Q: What is the starting design, and how does it sit on the Lactobacillus bacteriocin immunity protein?

Target: MDLSKEDIKQIANEVYRLQVKNDSSNGSIYCDEWVKLRKEISEWILTNLNRTKYSYSSVEMQIYGAIKFVTGCKGLRDMTNEQAKGARWIFEQMKTGFEKNRS

Starting minibinder: MSKKEALEAFLEHLKSPGFLRNVERYVENGQISSLLSMLRMLLSMLENAKEEETDEEIKSMLEGGIKYMKDLISKVEKKENQ

Backbone model:
Amino acid sequence: MDLSKEDIKQIANEVYRLQVKNDSSNGSIYCDEWVKLRKEISEWILTNLNRTKYSYSSVEMQIYGAIKFVTGCKGLRDMTNEQAKGARWIFEQMKTGFEKNRS
Amino acid sequence: MSKKEALEAFLEHLKSPGFLRNVERYVENGQISSLLSMLRMLLSMLENAKEEETDEEIKSMLEGGIKYMKDLISKVEKKENQ
């Protein structure tokens, strides 16, 4: 069973929508650069899931863990646009690492 | 956003009070092994990026980041061995 590119984008948008809905019950809105980056992370994981031995959740946790460590953010909703720019570099390097270490 | 801009933001953040407070918090909590693992991951990312980079300005930025990270890791390693 193959997921189309449109299916992957739709799933990633739904994941994002649920995250925003949950955060909106707490009265917060993510910055624009983080919103863009989060969608890209979700899309990349979904597209490449069968090329890693890790679950979606595990890969997501590794990426978000690295981003939180570097930015010092307690919660992702506190992320500024400037922090998200640095986080993007982290994500790009982690993609390369995952691609080289497929097993 | 350009590769240079993202790298500049990342490197500036490694020197920020927020990042350094996070490093200090790991040391205070006795989580030095986990801290070193993450710092070495960041160093590896910088070293790999430099190996593949052809732009001399970006390579210079990466060299600065590598030096910074090696110094930081060395300081943390000393605390592990105290």

A: All structures and binding outcomes here are model predictions, not assay measurements. Three binder helices cover a largely hydrophobic patch. Binder Phe19, Tyr26, Leu35, Met38, Leu39 and Leu42 surround target Phe69, while binder Ala6, Leu7, Phe10, Met45 and Leu46 meet target Trp89. Binder Asn22 and His13 form hydrogen bonds to the target's backbone.

Q: The first step is p.Leu39Arg, in the binder's helix 3, where leucine rests against target Phe69. What happens?

A: Computed binding drops sharply, and the model cannot place the binder reliably. A charge is probably costly in this hydrophobic cluster.

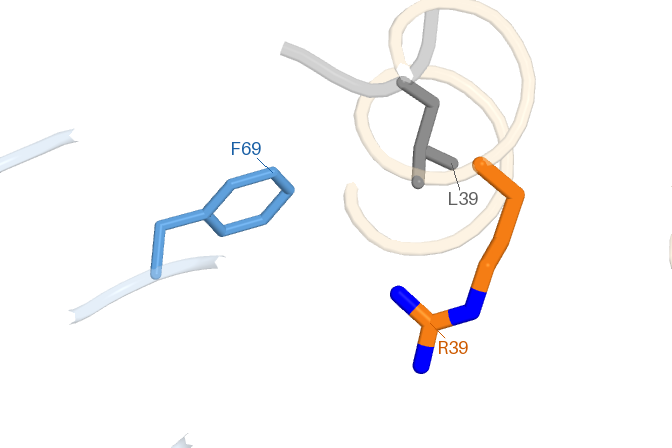
The p.Leu39Arg site by target Phe69, with the old side chain gray, the new one orange and target residues blue. Here and below, any dashes link polar atoms that lie close in one sampled model; the description keeps to bonds found in a majority of the models.

Q: What about p.Ala6Gln in helix 1, where alanine touches target Trp89?

A: Computed binding holds level. Glutamine keeps that contact and reaches target Arg88, suggesting spare room but little to gain.

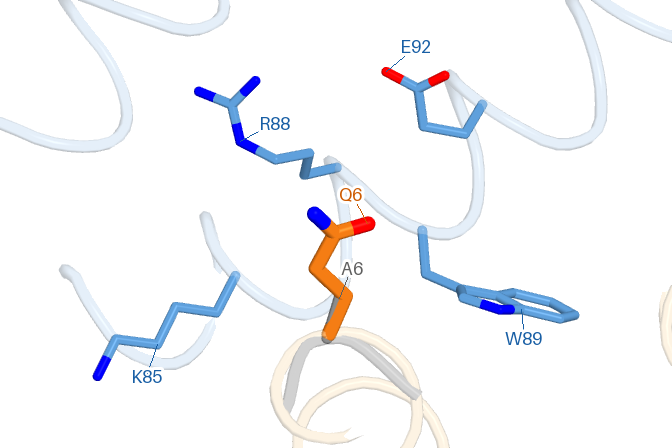
The p.Ala6Gln site with target Lys85, Arg88, Trp89 and Glu92.

Q: And p.Leu39Phe, back at the leucine against target Phe69?

A: There is little change in computed binding. Phenylalanine keeps the contact, though binder His13 loses its hold on target Val70. Position 39 seems to accept extra bulk if it is hydrophobic.

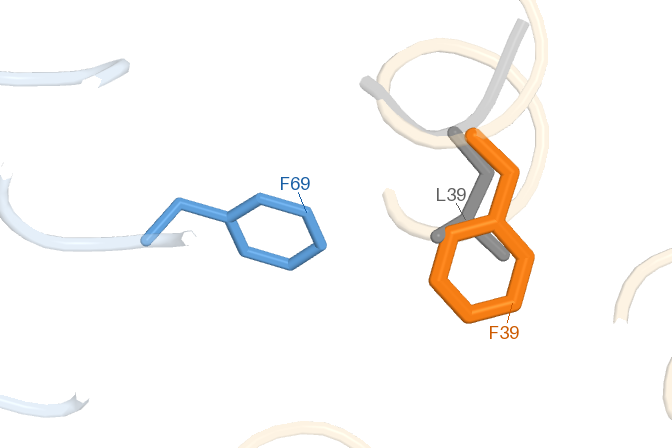
The p.Leu39Phe mutation beside target Phe69.

Q: Leu14, in helix 1, only grazes target Val70. What does p.Leu14Phe do?

A: Computed binding goes down. The ring finds no lasting target contact, and may disturb the binder's own packing.

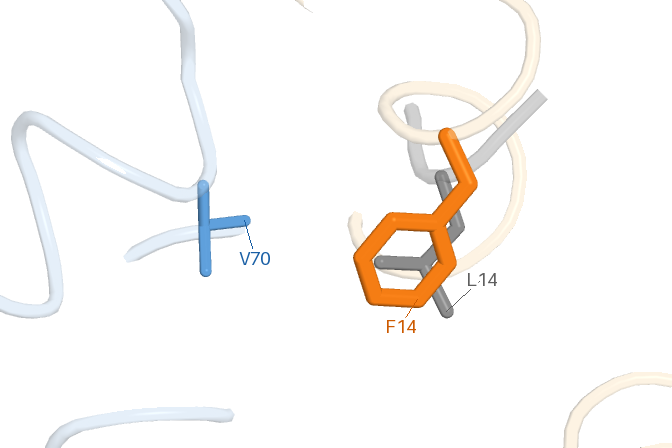
The p.Leu14Phe mutation near target Val70.

Q: Leu7, in the same helix, lies against target Trp89. How does p.Leu7Tyr fare?

A: Computed binding falls steeply, leaving no dependable pose. The space may be too closely fitted to leucine for a large ring with a hydroxyl.

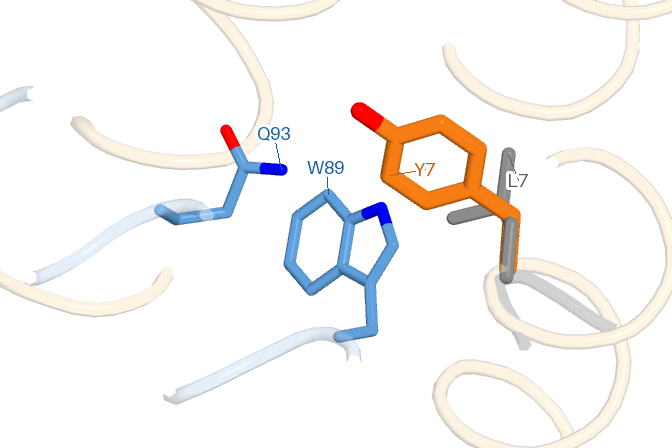
The p.Leu7Tyr variant laid onto the earlier pose, with target Trp89 and Gln93.

Q: Next is p.Met38Ile, in helix 3, where methionine touches target Phe69.

A: Computed binding goes up, and this becomes the working design. Isoleucine keeps the contact, and binder Asn22 and Val23 now pack against that ring too, while Leu39 leaves it. Binder His13 trades its backbone hydrogen bond to target Val70 for one to Glu82, and binder Phe10 loses target Gly86. The shorter, stiffer side chain may seat Phe69 better against helix 2.

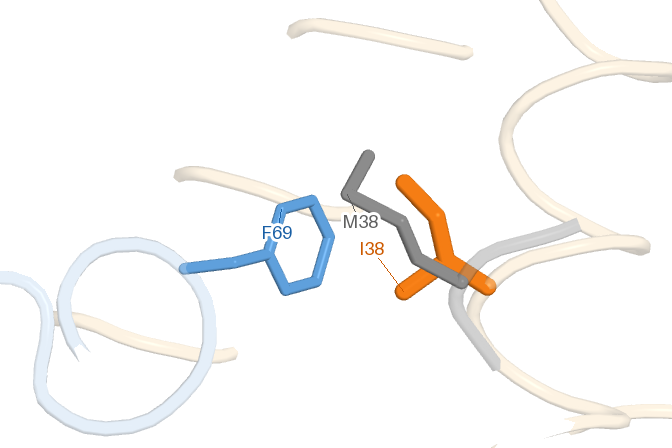
The p.Met38Ile mutation beside target Phe69.

Q: On this new background, what comes of p.Ala6Gln, at the alanine touching target Trp89?

A: Again computed binding stays put. Glutamine touches target Arg88 and Trp89 as before, and the alanine is retained.

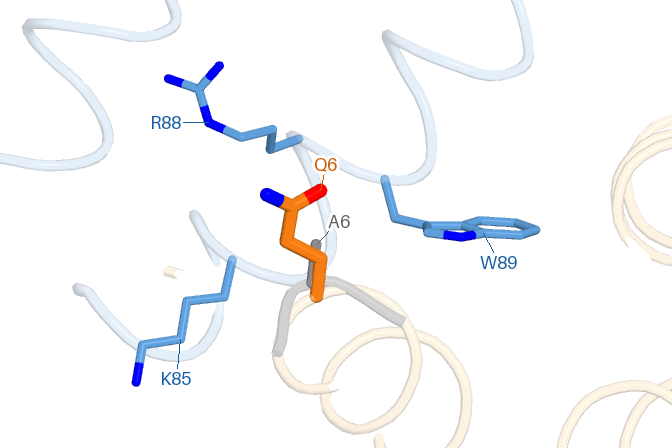
The p.Ala6Gln site with target Lys85, Arg88 and Trp89.

Q: And p.Leu7Ile, swapping the leucine on target Trp89 for its isomer?

A: Computed binding goes down a long way. Isoleucine still touches Trp89 and binder Ala49 joins it, but binder Glu52 loses its salt bridge to target Lys100. These contacts hardly explain so large a fall. With tyrosine also faring badly, leucine's particular shape seems to matter.

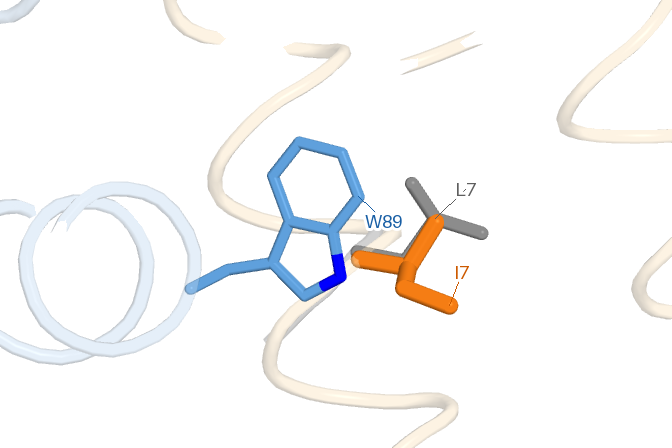
The p.Leu7Ile mutation by target Trp89, with the old binder laid onto the new pose.

Q: Glu52, in helix 3, makes that salt bridge to target Lys100. What follows from p.Glu52Asp?

A: Computed binding is essentially unchanged. The shorter aspartate has no stable target contact, and binder Met45 shifts from target Ile90 toward Met94. The bridge appears dispensable, so its loss is unlikely to explain the previous step.

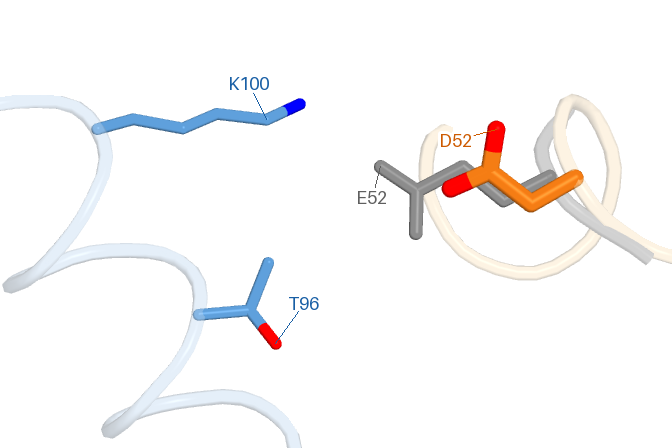
The p.Glu52Asp mutation near target Thr96 and Lys100.

Q: Asn22, in helix 2, packs against target Phe69 and hydrogen-bonds to its backbone. What about p.Asn22Tyr?

A: A large drop in computed binding follows, with no trustworthy placement. Tyrosine probably cannot reproduce the short amide's hydrogen bond, and may crowd the site.

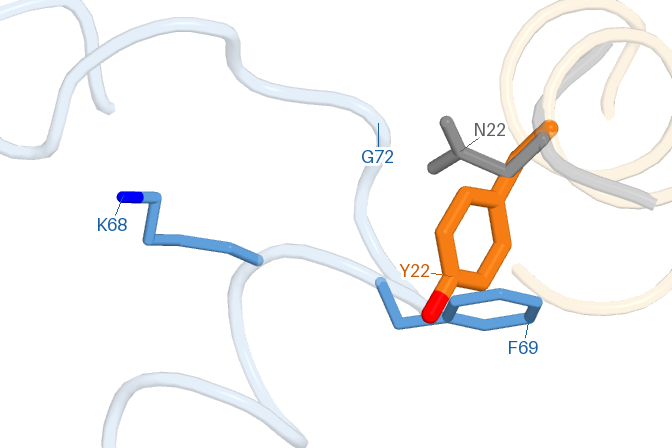
The p.Asn22Tyr variant laid onto the earlier pose, with target Lys68, Phe69 and Gly72.

Q: Met1, at the binder's unstructured tip, touches target Lys85 and Arg88. Does p.Met1Pro matter?

A: Computed binding barely moves. Proline keeps both contacts, so they seem not to require methionine.

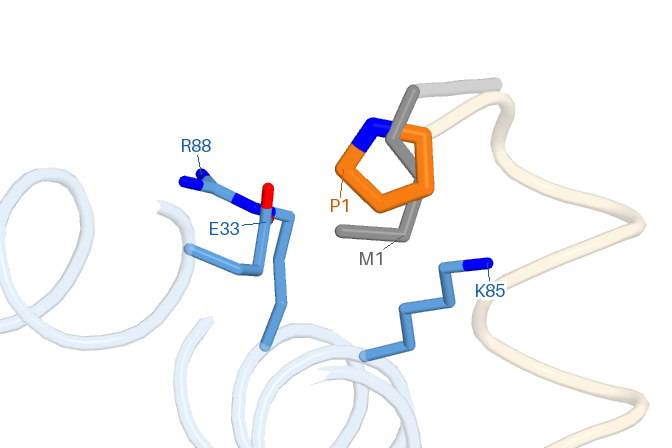
The p.Met1Pro mutation with target Glu33, Lys85 and Arg88.

Q: And p.Met1Phe, at that same methionine?

A: Computed binding again stays level. The ring keeps both contacts and adds target Glu33, but this charged rim probably offers little reward for hydrophobic bulk.

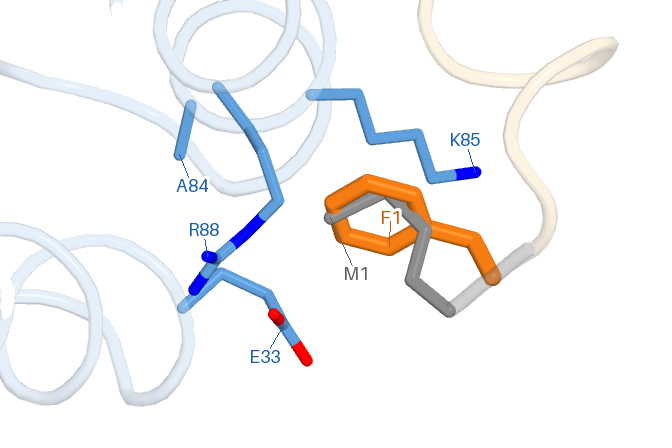
The p.Met1Phe mutation with target Glu33, Ala84, Lys85 and Arg88.

Q: His13, in helix 1, touches target Val70 and Gln83 and hydrogen-bonds to the backbone of Glu82. What does p.His13Leu do?

A: Computed binding rises sharply, and the mutation joins p.Met38Ile in the working design. Leucine gives up the hydrogen bond but nestles against target Val70, Thr71, Gln83 and Gly86, and binder Phe10 regains Gly86. Glycine's lack of a side chain likely leaves a hollow that suits a nonpolar group better than histidine's polar ring.

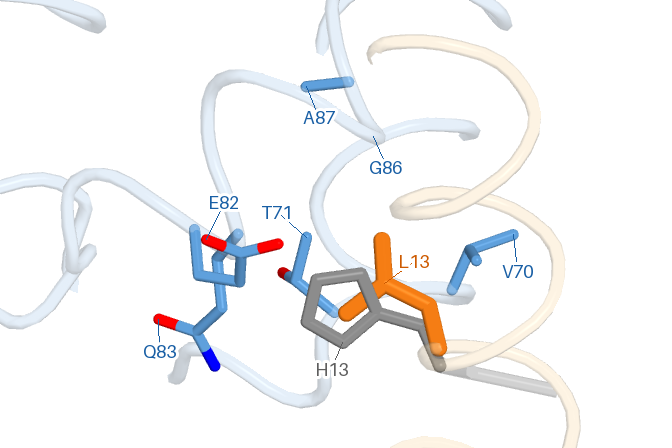
The p.His13Leu mutation among target Val70, Thr71, Glu82, Gln83, Gly86 and Ala87.

Q: Gly18, in helix 2, just brushes target Thr71 and Gly72. How does p.Gly18Ser compare?

A: Computed binding is about the same. Serine adds a hydrogen bond to the backbone of Thr71, which may merely replace one with water.

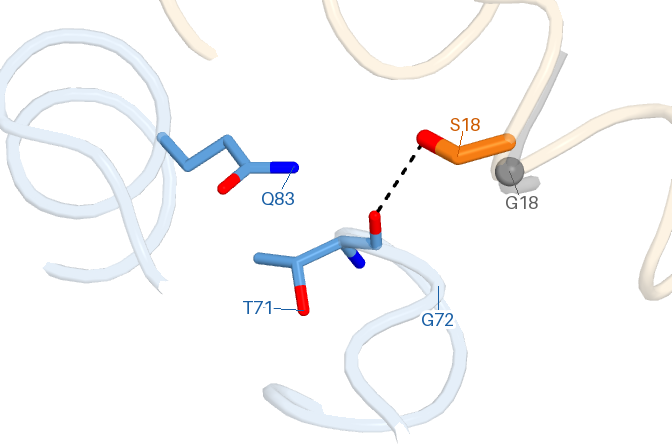
The p.Gly18Ser mutation near target Thr71, Gly72 and Gln83.

Q: What about p.Ala6Asn, at the alanine against target Trp89?

A: It leaves computed binding much as it was. Asparagine touches target Trp89 and Arg88, while binder Met1 loses Arg88. As with glutamine, the amide seems to fit without helping.

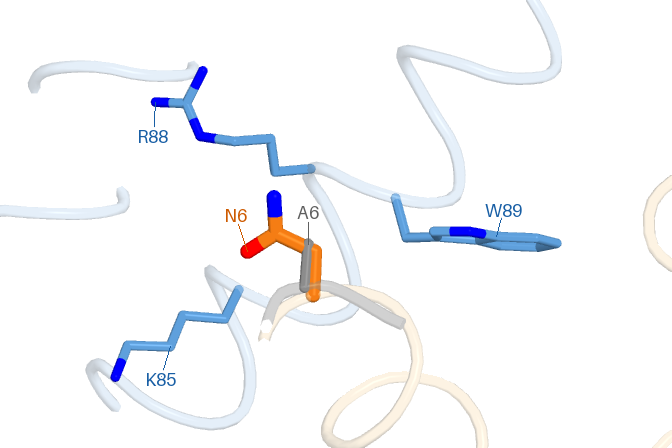
The p.Ala6Asn mutation with target Lys85, Arg88 and Trp89.

Q: And p.Leu14Ile, where leucine grazes target Val70?

A: Computed binding holds steady. Isoleucine is just as marginal a contact, and binder Phe10 loses target Gly86. A similarly sized aliphatic group seems easier to accommodate here than phenylalanine.

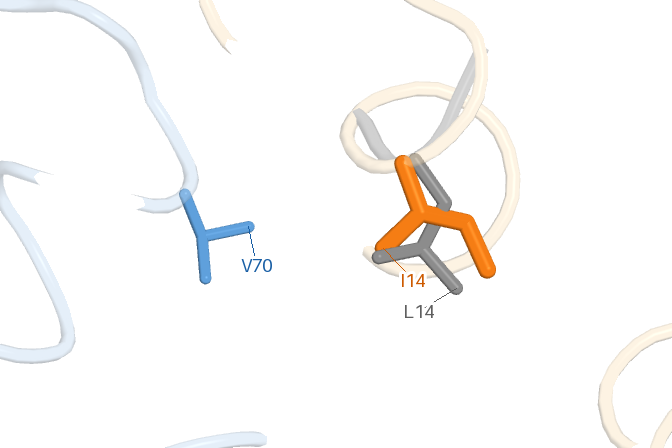
The p.Leu14Ile mutation near target Val70.

Q: Leu62, in helix 4, has only a slight contact with target Trp89. What happens with p.Leu62Arg?

A: No real change shows in computed binding. Arginine makes no persistent target contact, and the bridge from binder Glu52 to target Lys100 disappears. Unlike position 39, this one probably lets the charge escape toward solvent.

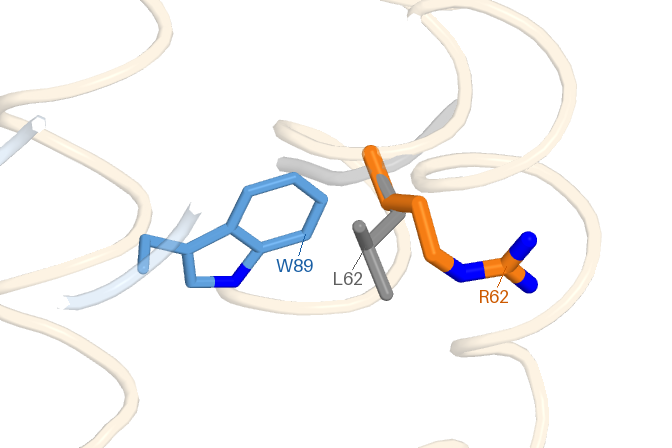
The p.Leu62Arg mutation near target Trp89.

Q: Which design comes out best overall?

A: The one carrying p.His13Leu/p.Met38Ile. Its computed binding is far above the starting design's, and its interface is confidently predicted.

Final minibinder: MSKKEALEAFLELLKSPGFLRNVERYVENGQISSLLSILRMLLSMLENAKEEETDEEIKSMLEGGIKYMKDLISKVEKKENQ

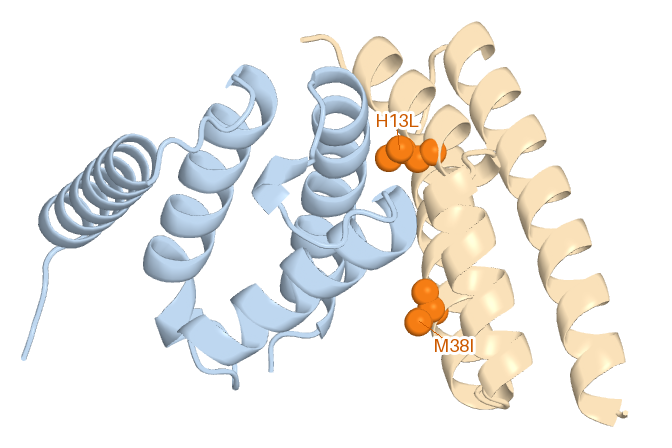
The final complex, with the target pale blue, the binder pale orange and the changed side chains as orange spheres.

Q: So what does this target want from a binder?

A: The predictions favor closely fitted hydrophobic side chains around target Phe69, Val70 and Trp89. At Phe69, they favor isoleucine over methionine at binder position 38, alongside Phe19, Val23 and Tyr26, with Asn22 supplying a backbone hydrogen bond. At Trp89, they favor leucine at binder position 7, accompanied by Phe10, Met45 and Leu46. Between the two, binder Leu13 fits the stretch from target Val70 to Gly86, and gives the largest predicted gain.

They argue against arginine at binder position 39, large rings at 7, 14 or 22, and even isoleucine at 7. Binder positions 1, 6, 18, 52 and 62 tolerate the substitutions tried, but extra contacts at these edges bring no clear gain in computed binding.